The target is a Death domain-containing protein.

Its sequence: MAVPQTEEIIRKFISILNQESKKPDSQIFPESAWQKLEDLKKNLEQTNDEPKNIYLIITKWCKENQYTTITSALRSVRQDPIKDDEDPPPPDPRDQPITNISLRTAIEDAQENRQQLIINNE

Our starting nanobody: EVQLVESGGGVVQPGGSLRLSCAASGFTISERIMAWYRQAAGIERELIASINLQGSTNYVDSVKGRFTISRDNSENTMYLQMNSLRAEDTGLYYCARLNVIDGKPRYWGQGTLVTVSS

Folding the sequences together gives this model.
Amino acid sequence: MAVPQTEEIIRKFISILNQESKKPDSQIFPESAWQKLEDLKKNLEQTNDEPKNIYLIITKWCKENQYTTITSALRSVRQDPIKDDEDPPPPDPRDQPITNISLRTAIEDAQENRQQLIINNE
Amino acid sequence: EVQLVESGGGVVQPGGSLRLSCAASGFTISERIMAWYRQAAGIERELIASINLQGSTNYVDSVKGRFTISRDNSENTMYLQMNSLRAEDTGLYYCARLNVIDGKPRYWGQGTLVTVSS
């Protein structure tokens, strides 16, 4: 069985993305990262569902854009982000299989969350 | 623009069947978590069934074995097959798109009324 360290890092990226999409003052994702997520989605469209390839695309995107706060959070020995006070009923979105489509869709949902925060705070 | 339009509600006798449809536009349903909720009079909407990106389904205990959620990706439409209907199944039925990263409903249809009475 392959060790799922790459899957673990991808899931940590999704968890951070979720957490940051709900904060008006996101600290891990700089403001430019929210705009550059379009490039990440585009790169993900061109790869298969191998977790290693997805992981490399995420880490390359962080490196090329110098998102050191994101890469530090992915490498941190910190515990995983704590769930919201209200847990959703099943299915839990964090238990979904990691695929190209599921990751791109998670990015789209995070972008929508962020856009609503901006609209609501204007 | 994301739109969800339910249809197929009506009046049916106990033990009868109905099939509800949820036509989606503005997004691809196979890429989202989709769900059916129901709202009885004086009660908040309750989740009754959901289907995820891989087609895995979940049901609340009160509808297990009687209701089946499904989708037709070529028609971008979700369904709820409702069999062995009971009076307590009476209510407004809503389809919803759940946000994939937190599992919370973000988009709703207008609802379709199901009345189960003799």

Every structure and outcome here comes from computation, and none has been measured by experiment.

## Design 1: L53F

Under the L53F variant, predicted interaction with the target is essentially unaffected. Position 53, counting sequentially along the chain, lies in the binder's CDR2 loop, where leucine rests against target S102. Phenylalanine also reaches target Q96, and binder Y107 now meets target E112, but the added contact brings no clear advantage. We keep leucine.

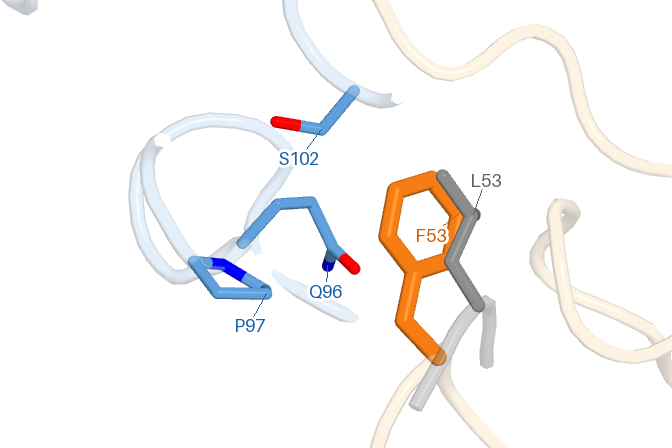
L53F beside target Q96, P97 and S102, with the old side chain gray, the new one orange and target residues blue. Throughout, dashed lines are the polar contacts of just the one model drawn; the discussion ignores those that don't recur across predictions.

## Design 2: G103Y

With G103Y in place, the binder is predicted to outperform the running best. This CDR3 glycine only grazes target P93, whereas tyrosine lies against D92 in the same target loop. Hydrogen bonds also appear nearby: binder N99 to the backbone of target D109, the binder's I101 backbone to target N18, and binder D102 to target N113. The ring may help settle the whole of CDR3. We carry G103Y forward.

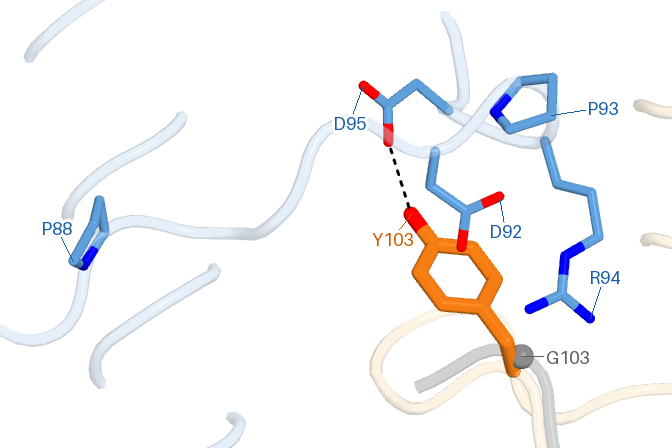
G103Y with target D92, P93 and R94.

## Design 3: I101E

I101E yields a far looser binder in the model. At this CDR3 position, isoleucine nestles among target N18, A106, D109 and A110. With glutamate, the binder cannot be placed reliably, so we have no new contacts to read. A negative charge is probably unwelcome beside two alanines and an aspartate. Isoleucine stays.

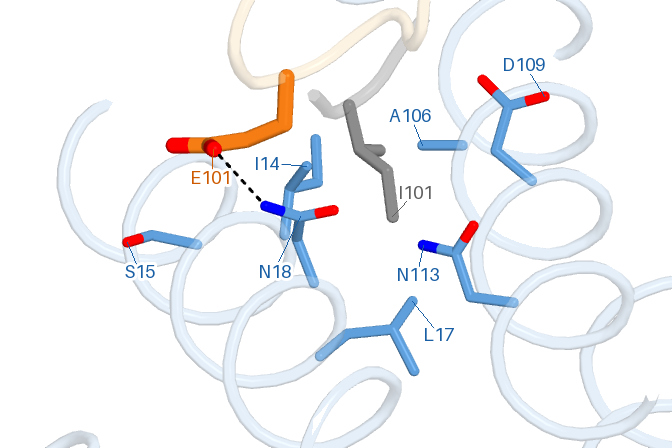
I101E with target N18, A106 and D109.

## Design 4: R106S

Under R106S, we expect interaction with the target to be disfavoured. The CDR3 arginine hydrogen-bonds to target N113, while serine, apparently too short, finds no lasting partner. Binder I101, D102 and Y107 also lose their hydrogen bonds to target N18, N113 and E112, respectively. We keep arginine.

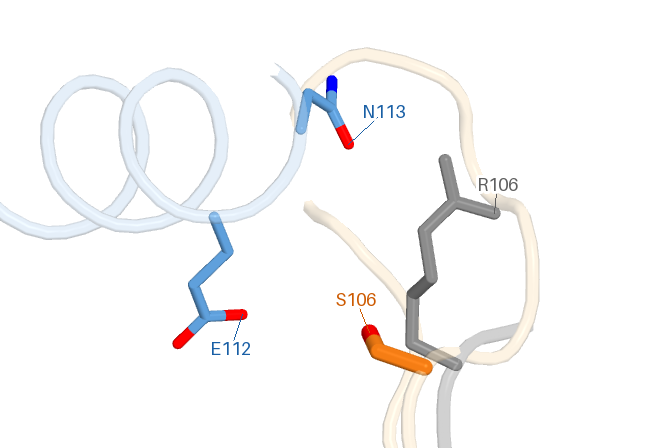
R106S near target E112 and N113.

## Design 5: I33H

With I33H in place, predicted binding falls far below the running best. The CDR1 isoleucine leans on target Q96, and histidine keeps that contact and adds a hydrogen bond to it. Over in CDR3, however, I101 and D102 lose their hydrogen bonds to target N18 and N113. Perhaps the polar ring shifts how the binder sits. Isoleucine remains.

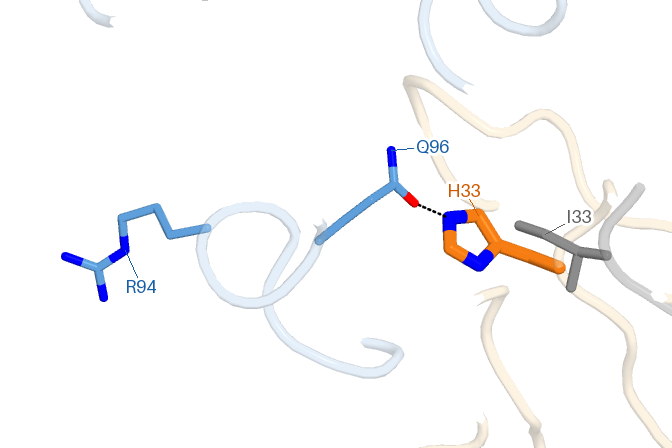
I33H beside target R94 and Q96.

## Design 6: R106Y

R106Y, applied to this binder, yields looser predicted binding. Tyrosine only brushes target N113, where arginine makes a hydrogen bond. The bonds from binder N99 to the target's D109 backbone and from binder Y107 to target E112 go too. Taken with serine, this suggests that arginine's flexible reach and donor groups matter more than bulk, and we retain it.

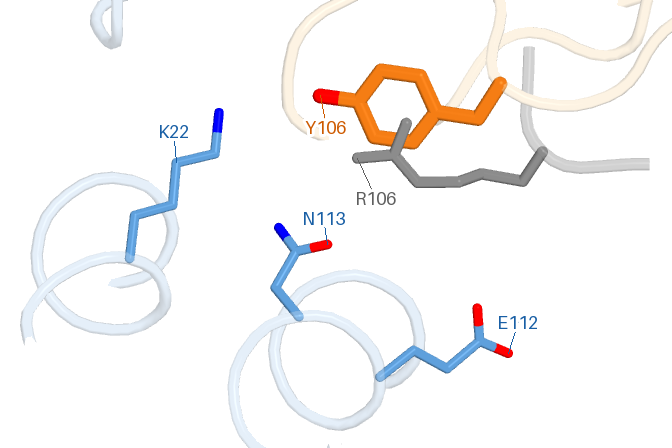
R106Y with target K22, E112 and N113.

## Design 7: R32H

Under R32H, the computed interaction is about the same. In CDR1, arginine lies against target T105 and forms salt bridges with target E108 and D109. Histidine gives up both bridges and scarcely reaches T105. Such bridges may earn little here, as often happens when water competes for the charges. The running best is unchanged.

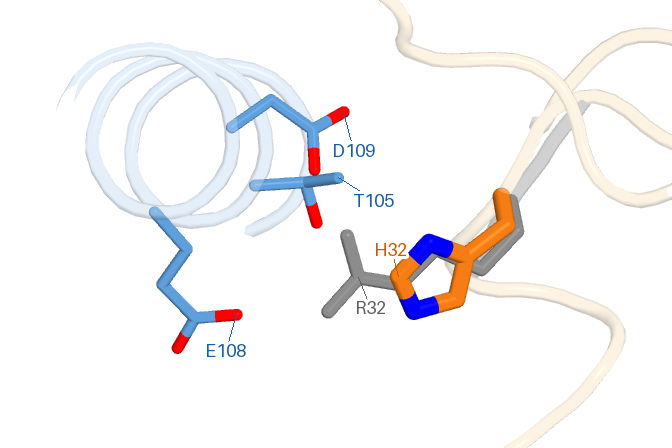
R32H facing target T105, E108 and D109.

## Design 8: R32I+R106G

With R32I+R106G in place, the binder is predicted to underperform the running best by a wide margin. The pair removes the arginines that engage target E108, D109 and N113, and no dependable bound arrangement emerges. Our earlier replacements cast suspicion on binder position 106, but neither of these is tested alone. We take neither forward.

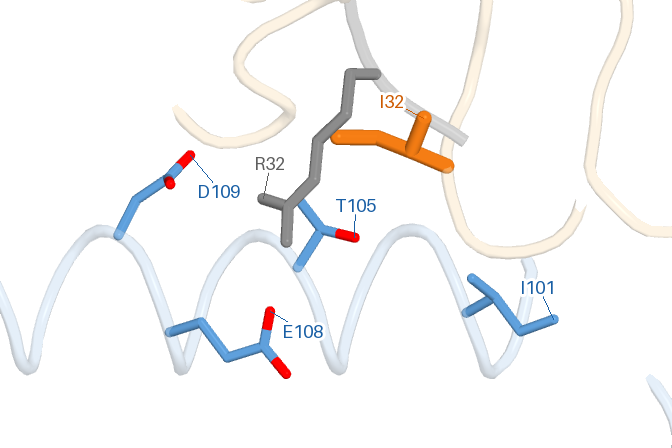
R32I with target T105, E108 and D109.

## Design 9: I101L

I101L yields a tighter binder in the model. Leucine touches the same target residues as isoleucine: N18, A106, D109 and A110. Binder D102 gains a salt bridge to target K22, while hydrogen bonds from binder positions 99, 101 and 102 drop away. That trade doesn't obviously explain the gain, though leucine's different branching may fit better against these helices. L101 joins Y103 in the running best.

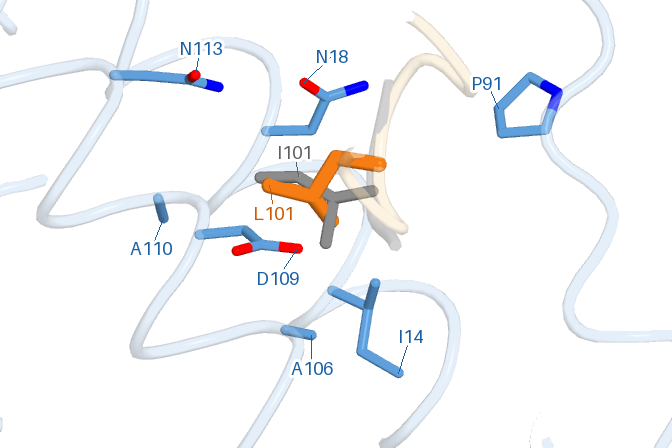
I101L among target N18, A106, D109 and A110.

## Design 10: N52T+Q54S

Under N52T+Q54S, we expect the interaction to be largely unaffected. Both positions are in CDR2. Threonine rests on target Q96, which asparagine only skims, and serine preserves glutamine's contact with target P97. This target loop seems to tolerate smaller polar partners without rewarding them, so we leave the pair behind.

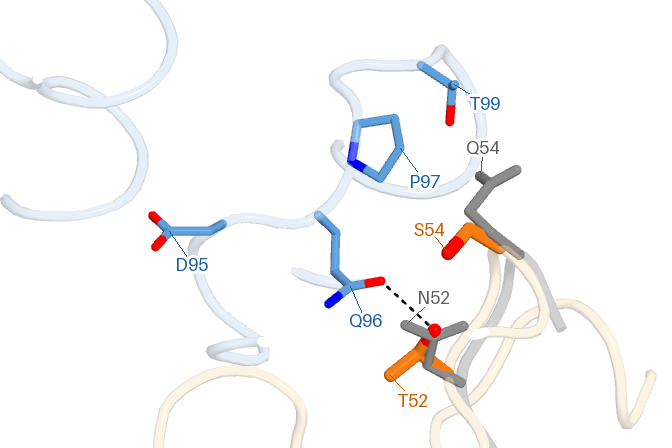
N52T+Q54S along target D95, Q96 and P97.

## Design 11: R32H+V100I

With R32H+V100I in place, the modelled binder outperforms the running best. Histidine again gives up the salt bridges to target E108 and D109. In CDR3, isoleucine keeps valine's contacts with target T105, A106 and D109, including the hydrogen bond from its own backbone to D109, and extends to target S102. Since R32H alone is neutral in an earlier background, that extra packing is the likelier source of the gain. Both replacements go forward.

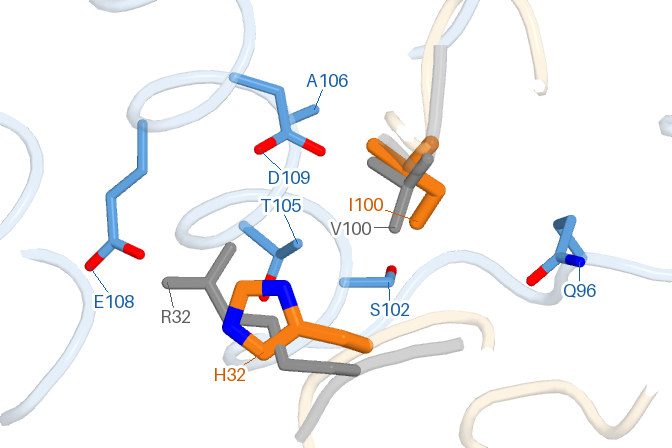
R32H+V100I with target S102, T105, A106, E108 and D109.

## Design 12: I100W+D102N

I100W+D102N yields much looser predicted binding. Beforehand, binder I100 fits closely against the target helix, while D102 by now only grazes target K22 and N113. Afterwards, there is no trustworthy complex to inspect. Tryptophan may be too large, but we cannot separate that from the loss of aspartate's charge. Neither is kept.

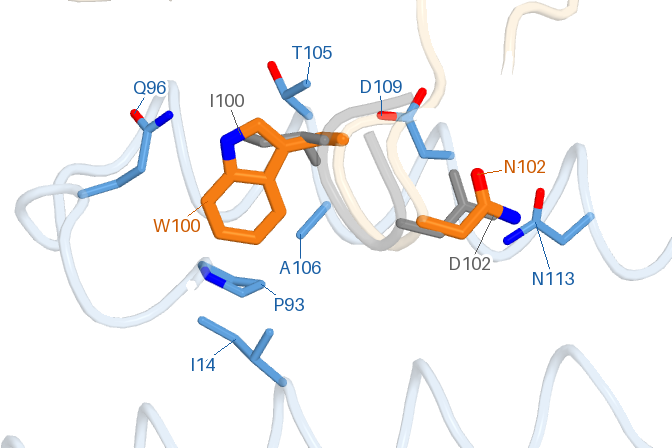
I100W+D102N near target T105, A106, D109 and N113.

## Design 13: N99Y

Under N99Y, predicted interaction with the target is strongly disfavoured. The CDR3 asparagine touches target D109 and hydrogen-bonds to target N113. Tyrosine spreads across both and bonds to target E112 instead, while binder Q54 gains a bond to target Q96. But look at the neighbours: I100 loses its packing against target D109, Y103 leaves target P93, and R106 loses its bond to N113. The ring probably displaces the loop. We keep asparagine.

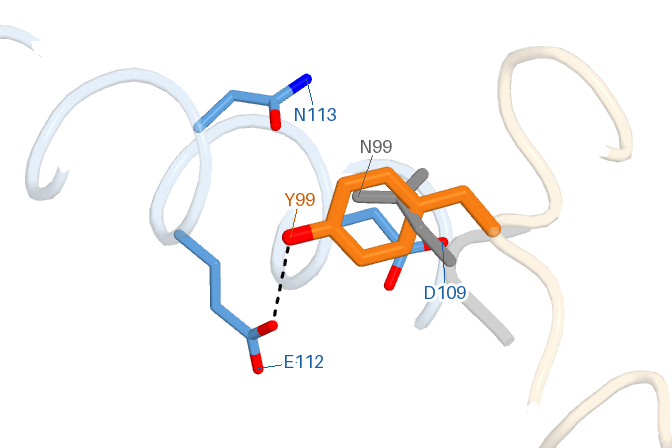
N99Y against target D109, E112 and N113.

## Design 14: L53N

With L53N in place, the binder is expected to fall well short of the running best. Leucine now covers the target's I101 and S102, and with asparagine the model finds no convincing placement. Recall that phenylalanine is tolerated here. Asparagine is close to leucine in size, so hydrophobic character seems to be what counts. Leucine stays.

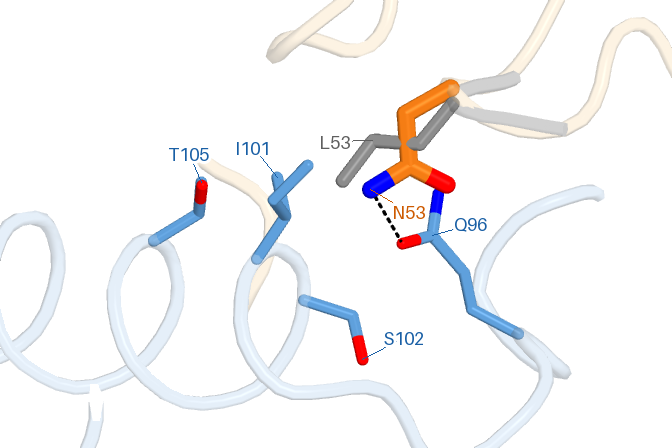
L53N beside target Q96, I101 and S102.

## Design 15: Y103F

Y103F yields a binder predicted to be roughly equivalent to the running best. Tyrosine at this stage lies against target P93, and phenylalanine meets neighbouring R94 instead. The hydroxyl appears dispensable as long as a ring reaches this target loop. We stay with tyrosine.

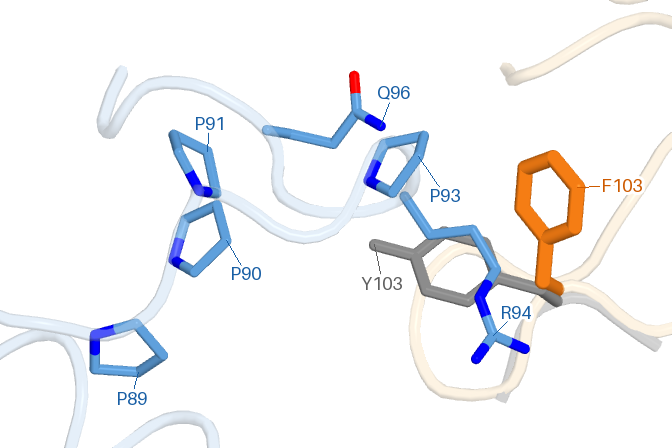
Y103F along target P91, P93 and R94.

## Design 16: N58M+L101H

Under N58M+L101H, the computed interaction hardly changes. In CDR2, asparagine only skirts target P91 and D92, whereas methionine settles on target P93, which binder Y103 vacates. Histidine keeps leucine's contacts with target N18, A106 and D109, loses A110, and hydrogen-bonds to the A106 backbone. Binder S50 and N52 also reach target R94, and N52 bonds to the target's D95 backbone. Gains and losses may cancel, and we adopt neither replacement.

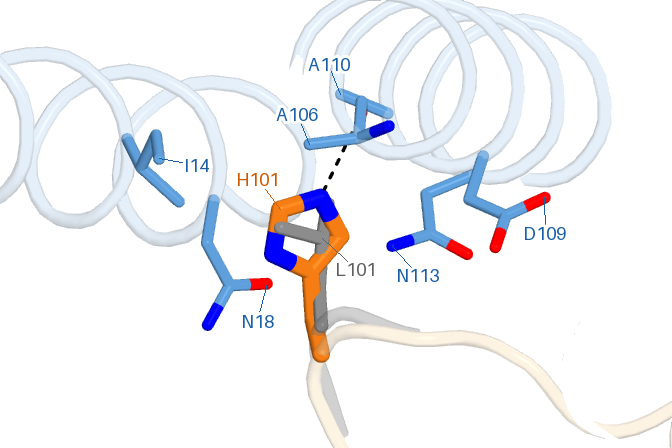
L101H among target N18, A106, D109 and A110.

## What this target wants

Our best design overall is R32H+V100I+I101L+G103Y. It is predicted to bind far better than the start, with a confidently modelled interface.

Its sequence: EVQLVESGGGVVQPGGSLRLSCAASGFTISEHIMAWYRQAAGIERELIASINLQGSTNYVDSVKGRFTISRDNSENTMYLQMNSLRAEDTGLYYCARLNILDYKPRYWGQGTLVTVSS

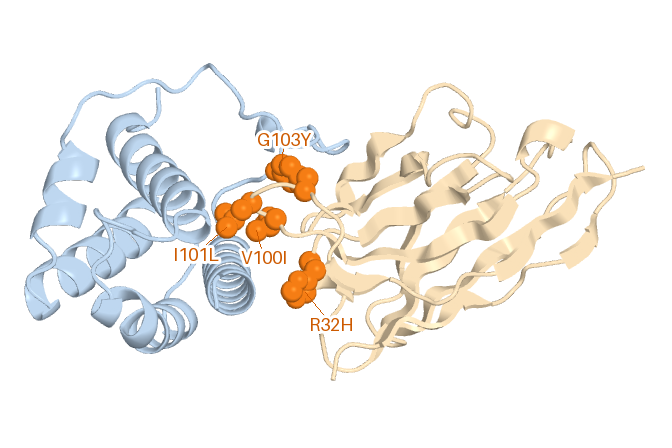
The whole final complex, with the target pale blue, the binder pale orange and side chains that differ from the start as orange spheres.

The predictions favour a CDR3 that lays medium-sized hydrophobic side chains against the target's helices: isoleucine at binder position 100, along target S102 to D109, and leucine at 101, between target N18 and A110. Around them, they favour binder N99 and R106 hydrogen-bonding to target N113, and an aromatic ring at 103 against the target loop around P93. Binder Y107 adds a bond to target E112. Outside CDR3, they favour isoleucine over histidine at binder position 33 and a hydrophobic residue at 53, while the salt bridges from position 32 appear optional.

On the binder, the predictions advise against a negative charge at 101, a small polar residue at 53, a bulky ring at 99, the I100W+D102N pair, and giving up arginine at 106. They also discourage accepting a new contact when it costs CDR3 its existing fit.